Q: The target is the DUF86 domain-containing protein from Dyadobacter, and the binder is a nanobody. Residues are counted in order along each chain.
Target sequence: MKNNLGDPERLAHILEAIENIEMFLQNMDFAEFEISKLHLSATERQLEIIGEATASISSDTKLKFPEIEWQPIKRFRNIIAHEYFGVSTQILWGVVRKELPTLKLQIQNAIDHLNR
Starting nanobody: QVQLQESGGGTVQPGGSLKLSCSAAPEPTIIINAMGWFRQAPGQEREFVAGINWEDGKTYYADSVKGRFTISRDNAMNAVYLQMNSVKAEDTAVYYCAALAKRRDLGLLNLEVYWGQGTQVTVSS

The predicted pose of the binder on its target:
């Protein structure tokens, strides 16, 4: 019996954060996103939540789903916040539009597997 | 995991020109997502100068250098250049090349910043 009792809740938090980003950015293009401090800040907060929950996921669960990138988001957030080439919003947009949809499906699959 | 080698620094007169170069030598598993230049004058914080996105080639400049500096790249050589024209005394600083890179098998959440050693630019008569 694996000691991963908190992982379903942590995965649920990750899924919720992804869904929040999707809602925040509904019907928004990059030009609108780039100039909106509100949407930038809200999106960064949700990515921080994803990173914190990911760091707390047990090793057993991470080994079951190796396709998921479990790396902490804090390093990425530092790149966005302080030492950027003027490209940080473009990279953030790429993460949320190109990479989060795949992560969402992977997290849903992991939740379904663990709830069986 | 990315080695950055800068060149081109030196002394230049006000109103003159200087071209900085930086080549990146990433390990085979690393891809470059952006490169650019920062600078730091004595007693000041490091500040952004210019950057270029590696995917679409879009360029970005600090307001203090717009119209005077031009960033360009050579994708095949993983190199970035800074053409500095109409230089001013306030452009005196150590200029750092920087790269934003990740392992090719990981997503953008794994980006890291790599820094060069810096090259001195001195604007004096």
């Amino acid at each position: 019996m694996k000691n991963n009792l908190g992982d379903p809740e942590r995965l649920a938090h990750i899924l919720e954060a992804i869904e929040n980003i999707e809602m925040f950015l509904q019907n928004m293009d990059f030009a609108e996103f780039e100039i909106s401090k509100l949407h930038l800040s809200a999106t960064e907060r949700q990515l921080e939540i994803i990173g914190e929950a990911t760091a707390s996921i047990s090793s057993d669960t991470k080994l079951k789903f190796p396709e998921i990138e479990w790396q902490p988001i804090k390093r990425f957030r530092n790149i966005i916040a302080h030492e950027y080439f003027g490209v940080s919003t473009q990279i953030l947009w790429g993460v949320v539009r190109k990479e989060l949809p795949t992560l969402k499906l992977q997290i849903q699959n992991a939740i379904d597997h663990l709830n069986r | 995991q990315v080695q950055l080698q800068e060149s081109g620094g030196g002394t230049v007169q006000p109103g003159g020109s200087l071209k900085l170069s930086c080549s990146a030598a990433p390990e085979p598993t690393i891809i470059i997502n952006a490169m650019g230049w920062f600078r730091q004058a004595p007693g000041q914080e490091r500040e952004f100068v210019a950057g270029i996105n590696w995917e679409d080639g879009k360029t970005y400049y600090a307001d203090s250098v717009k119209g005077r500096f031009t960033i360009s790249r050579d994708n095949a050589m993983n190199a970035v250049y800074l053409q500095m024209n109409s230089v001013k005394a306030e452009d005196t600083a150590v200029y750092y090349c920087a790269a934003l890179a990740k392992r090719r098998d990981l997503g953008l959440l794994n980006l890291e910043v790599y820094w060069g050693q810096g090259t001195q630019v001195t604007v004096s008569s």
Every structure discussed here, and every gain, loss or lack of effect, is a computed estimate and not a laboratory measurement. The first variant is L108R, in CDR3. What does the old residue do, and how does the variant fare?

A: The binder's L108 rests against the target's G94 and E99, and its backbone hydrogen-bonds to E99. L108R is predicted to be harmful, so the starting design stays the current lead. The model finds no dependable placement for this variant, so there are no new contacts to read. One inference is that a long, charged side chain is a poor replacement for a greasy one here, even with the acidic E99 nearby.

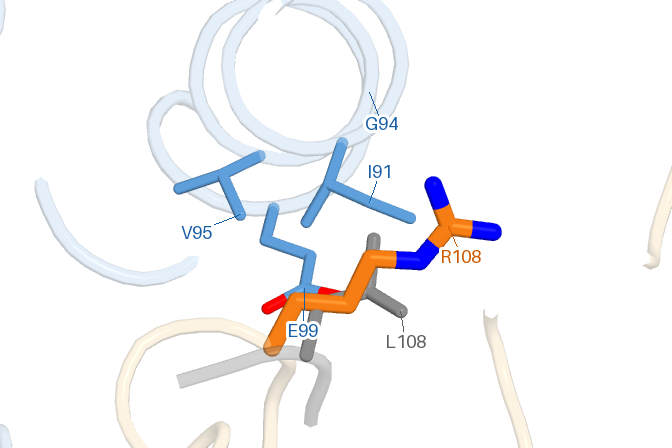
The L108R change, with the old side chain in gray, the new one in orange and the target's I91, G94, V95 and E99 in blue. Each close-up shows one of several predicted models, with close polar atoms joined by dashes; the discussion ignores those that don't recur across predictions.

Q: Next is N33Y, in CDR1. What does N33 contribute?

A: N33 has no steady contact with the target. The change to tyrosine is predicted to be helpful, and N33Y becomes the current lead. Y33 now lies against the target's I91, and the neighbouring A34 picks up F85. There are costs: the binder's N53 loses its hydrogen bond to Q90, and Y60 lets go of V87. The likely gain is the broad aromatic surface that tyrosine offers to a greasy isoleucine, where asparagine is small and polar.

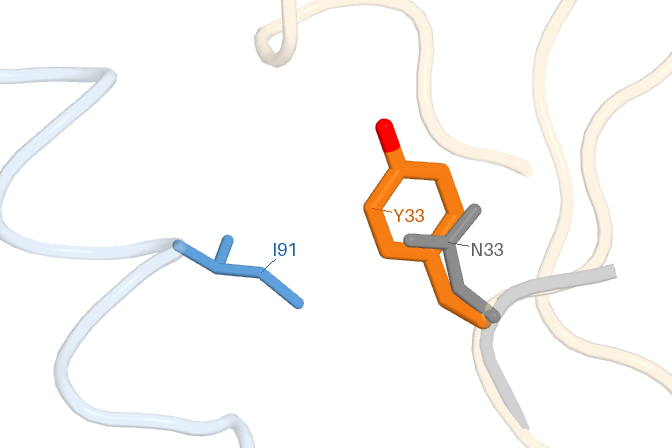
The N33Y change beside the target's I91, with the old binder laid onto the new pose.

Q: On that lead, a variant makes two changes, I52Y/L109F. Where do the old residues sit?

A: I52, in CDR2, has no steady contact with the target. L109, in CDR3, touches the target's F76, V95 and E99. Together the changes are predicted to be helpful, and both are carried forward. F109 keeps all three contacts and adds P72, I73, L100 and L103, while Y52 still has no steady contact. That suggests the larger aromatic side chain fills a greasy pocket better, but the changes came as a pair, so the credit can't be assigned with certainty.

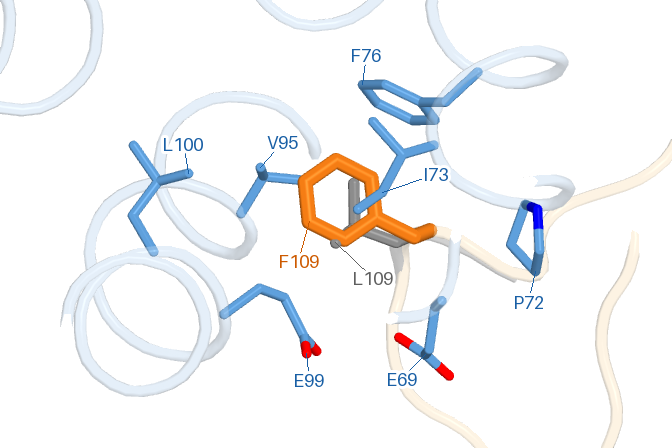
The L109F change among the target's E69, P72, I73, F76, V95, E99 and L100.

Q: What about A98N, at the start of CDR3?

A: A98 touches the target's F85. Changing it to asparagine is predicted to be helpful, and A98N joins the current lead. N98 turns to the target's Y84 instead, touching it and forming a hydrogen bond. The binder's L100 also gains Y84 and G86, although Y60 loses G86. A plausible reason is polarity: asparagine can hydrogen-bond through its side chain, and alanine cannot.

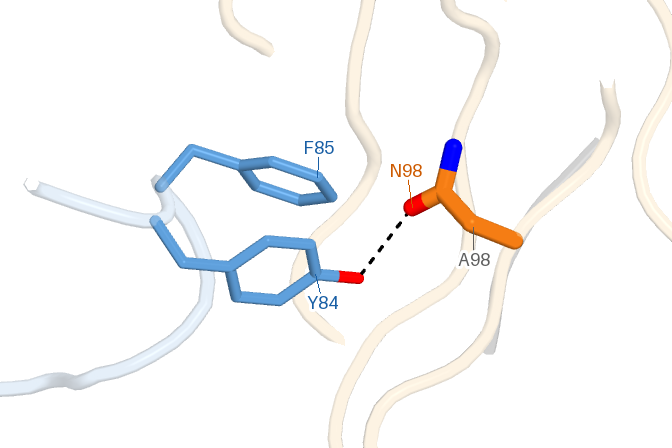
The A98N change near the target's Y84 and F85.

Q: Now Y60E, in CDR2. What is Y60 doing by this point?

A: It rests on the target's F85. Swapping it for glutamate is predicted to be harmless, neither better nor worse to any clear degree, so the current lead stays as it is. E60 only grazes F85. The aromatic contact made by Y60 therefore seems to add little to the predicted binding.

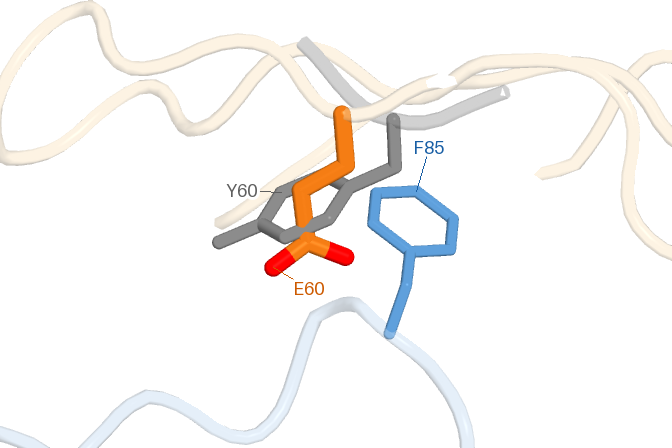
The Y60E change beside the target's F85.

Q: G51D is also in CDR2. What does the glycine touch?

A: Very little: G51 just brushes the target's F85. Aspartate here is predicted to be severely harmful, and the change is dropped. D51 does make a fuller contact with F85, but N98 loses both its hydrogen bond and its contact with Y84, and L100 loses G86. The added side chain probably disturbs its neighbours, costing more than it brings.

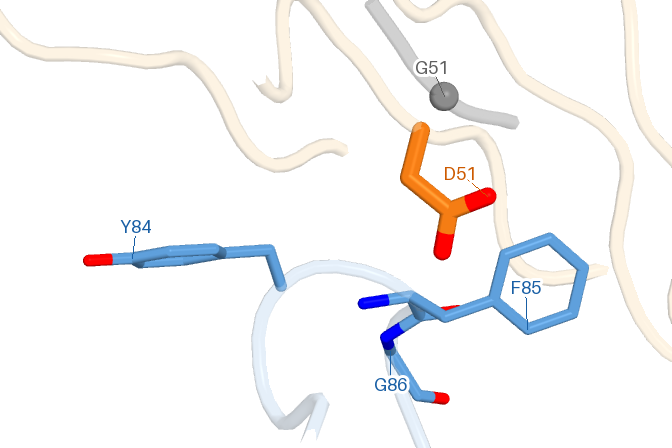
The G51D change near the target's Y84, F85 and G86.

Q: Another variant pairs Y33A with G51K. What is at stake?

A: Y33 holds its contact with the target's I91, while G51 only brushes F85. The pair is predicted to be harmful, and the current lead stands. K51 looks busy, touching Y84 and hydrogen-bonding through its side chain to the backbone of F85 and G86. Against that, A33 scarcely reaches I91, the binder's E55 loses its hydrogen bond to S88, and L100 trades G86 for I79. Losing the large ring at 33 is a likely part of the cost, but the pair doesn't separate the two changes.

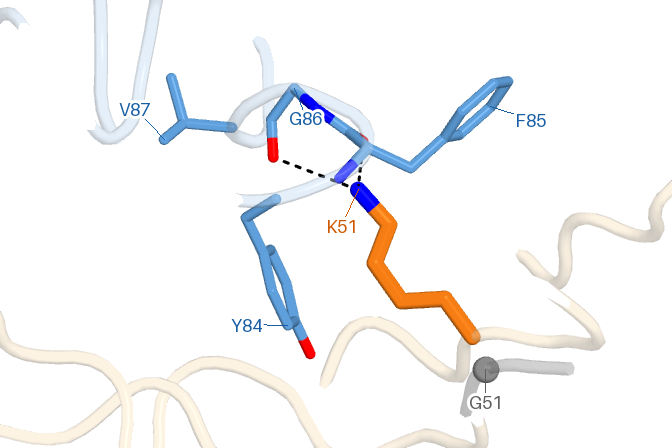
The G51K change near the target's Y84, F85, G86 and V87.

Q: G107Y puts a large side chain into CDR3, just before L108. What does G107 do?

A: It has only a faint contact with the target's E99. The tyrosine is predicted to be harmful, so G107 is kept. Y107 does press on E99, and the backbone of F109 gains a hydrogen bond to that same residue, but the F109 side chain loses P72 and L103. The bulk at 107 may be pulling F109 out of its best fit.

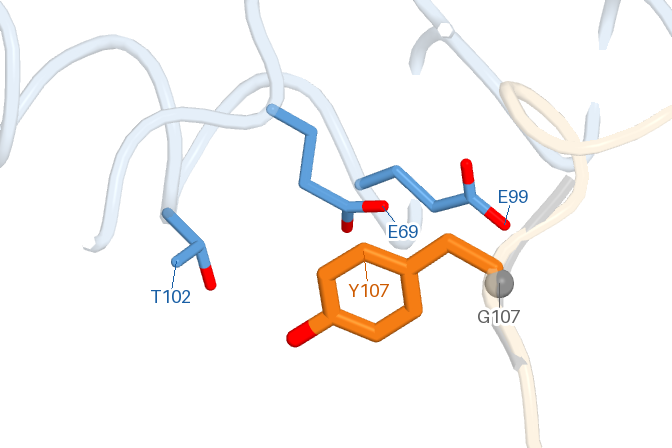
The G107Y change near the target's E69, E99 and T102.

Q: G51P returns to the CDR2 glycine that brushes F85. How does proline do?

A: G51P is predicted to be harmful, and it goes no further. P51 rests on F85, yet A34 and Y60 both lose that residue, and N98 moves from Y84 to F85. The binder's K58 gains a salt bridge with the target's E34, but D56 ends up near the same E34 with a matching negative charge. As with aspartate, filling this spot seems to unsettle the residues around it.

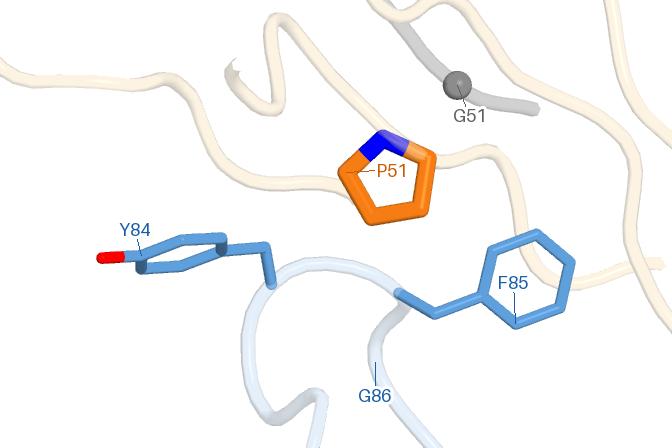
The G51P change near the target's Y84, F85 and G86.

Q: Y33L/Y52I swaps two tyrosines for smaller greasy residues. What do they hold?

A: Y33 sits on the target's I91, and Y52 just brushes F85. The pair is predicted to be severely harmful, and neither change is kept. The whole pose shifts, and neither L33 nor I52 has a steady contact. A34 and F48 lose F85, and E55 loses its hydrogen bond to S88. L111 gains F76 and I79, and K58 gains a salt bridge with E34, without making up the difference. Greasiness alone seems not to replace the aromatic rings, though the variant can't say which tyrosine matters more.

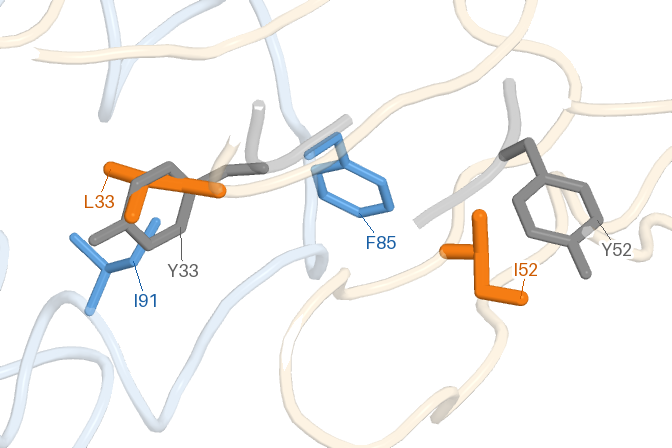
The Y33L and Y52I changes near the target's F85 and I91.

Q: N98A/N110D changes two CDR3 asparagines. What does each one do?

A: N98 touches and hydrogen-bonds to the target's Y84. N110 hydrogen-bonds to E69 and touches P72. The pair is predicted to be severely harmful, and both asparagines stay. A98 falls back onto F85, while D110 keeps P72 but places its negative charge close to that of E69. Undoing A98N should cost something by itself, since that change helped alone. The repulsion at 110 is a likely further cost, though N110D isn't tested separately.

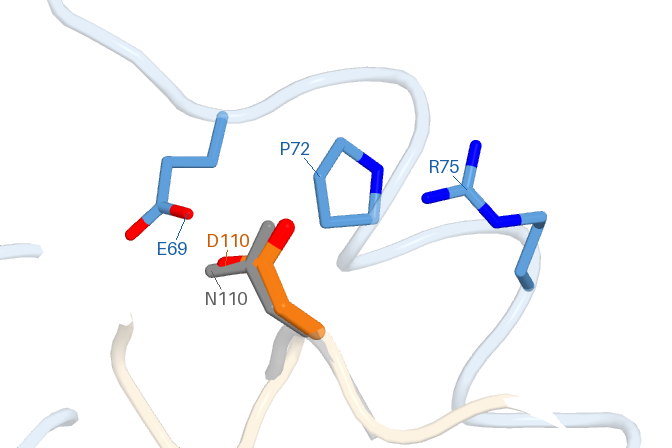
The N110D change near the target's E69, P72 and R75.

Q: And G51E, with the longer acid at the CDR2 glycine?

A: From the same faint contact with F85, the glutamate is predicted to be severely harmful, so G51 remains. E51 gains nothing, as it too only brushes F85. Elsewhere, L100 loses Y84 and G86 while gaining I79, V113 loses I79, and F48 gains Y84. The side chain again appears to disturb its surroundings without paying its way.

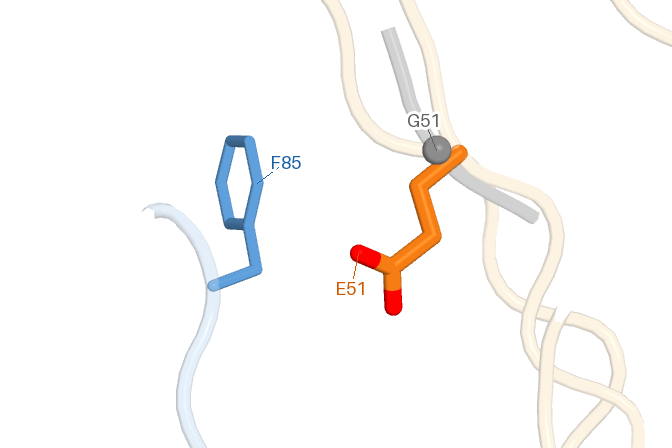
The G51E change beside the target's F85.

Q: E112L is near the end of CDR3. What does E112 offer?

A: It forms a salt bridge with the target's R75. Replacing it with leucine is predicted to be harmless, with no clear gain or loss, and the current lead keeps its glutamate. L112 still rests against R75, so contact with the greasy part of the arginine side chain may offset the lost charge pairing.

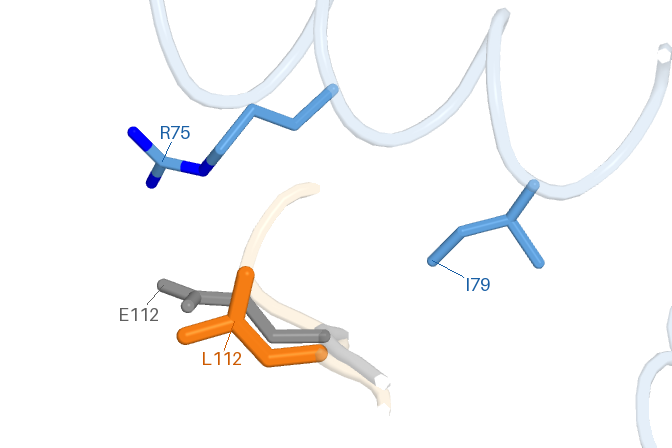
The E112L change near the target's R75 and I79.

Q: Then E112Q, which removes the charge but keeps much the same size?

A: The same salt bridge to R75 is given up, and this too is predicted to be harmless, so nothing is carried forward. Q112 only grazes R75 and I79. The salt bridge therefore seems to contribute little to the predicted binding.

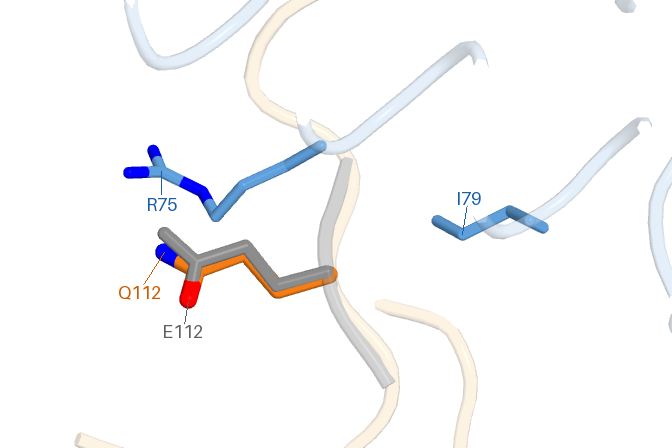
The E112Q change near the target's R75 and I79.

Q: F109N puts a small polar residue in CDR3. What does F109 touch?

A: It reaches the target's P72, I73, F76, V95, E99, L100 and L103. Asparagine is predicted to be severely harmful, and F109 stays. The model gives no dependable placement, so no new contacts can be compared. The likely reason is that a small polar side chain suits a largely greasy pocket poorly.

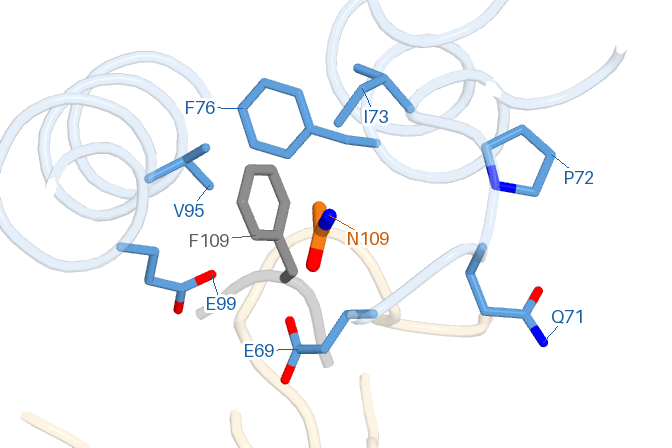
The F109N change among the target's E69, Q71, P72, I73, F76, V95 and E99.

Q: Last comes F109L/E112R. What do these two positions hold beforehand?

A: F109 fills that same pocket, and E112 pairs with R75. Together the changes are predicted to be severely harmful, and the current lead stands. L109 keeps only F76, V95 and E99, while R112 touches R75 but sets two positive charges close together. Lost greasy contact and repulsion could both contribute, and this variant doesn't separate them.

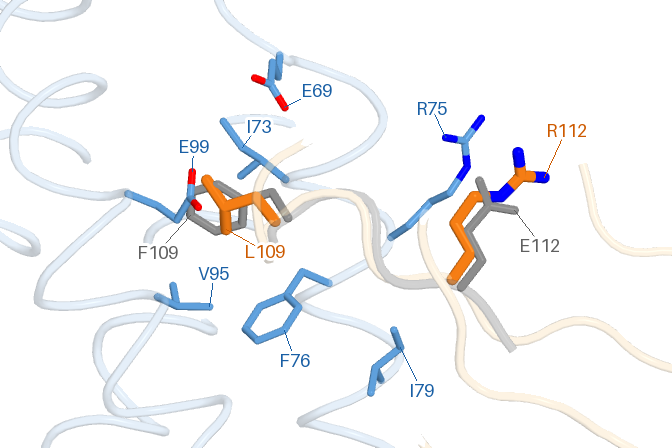
The F109L and E112R changes among the target's E69, I73, R75, F76, I79, V95 and E99.

Q: Which design finishes as the overall best?

A: It is the starting nanobody with N33Y, I52Y, A98N and L109F, predicted to be far better than the start.
Final nanobody: QVQLQESGGGTVQPGGSLKLSCSAAPEPTIIIYAMGWFRQAPGQEREFVAGYNWEDGKTYYADSVKGRFTISRDNAMNAVYLQMNSVKAEDTAVYYCNALAKRRDLGLFNLEVYWGQGTQVTVSS

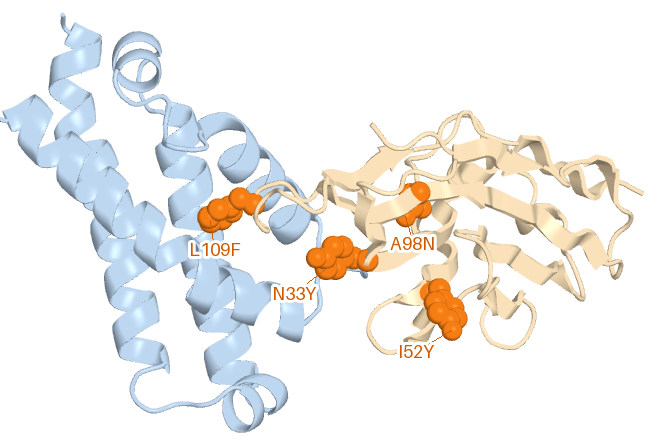
The whole final complex, with the target in pale blue, the binder in pale orange and the changed side chains as orange spheres.

Q: So what does this target want from a binder?

A: The predictions favor a CDR3 that buries greasy side chains against the target's helices. Position 109 carries much of this: a large aromatic is favored, asparagine does badly, and leucine does badly when paired with E112R. Leucine is favored over arginine at 108. At 33, tyrosine gives I91 an aromatic partner, and both variants that removed it fared worse, though each carried a second change. The value of Y52 remains unclear, since it was never tested alone.

Polar residues pay where they have a partner. N98 suits Y84, and N110 suits E69, where an added negative charge is probably best avoided. Small size matters too: glycine is favored at 107 over tyrosine, and at 51 over aspartate, glutamate and proline, with lysine tested only alongside Y33A. Positions 60 and 112 look more forgiving, although an arginine facing R75 is a doubtful choice. The broader lesson is that a new contact is no guarantee of a better design: several variants gain one and are still predicted to be worse, often as neighbouring contacts are lost.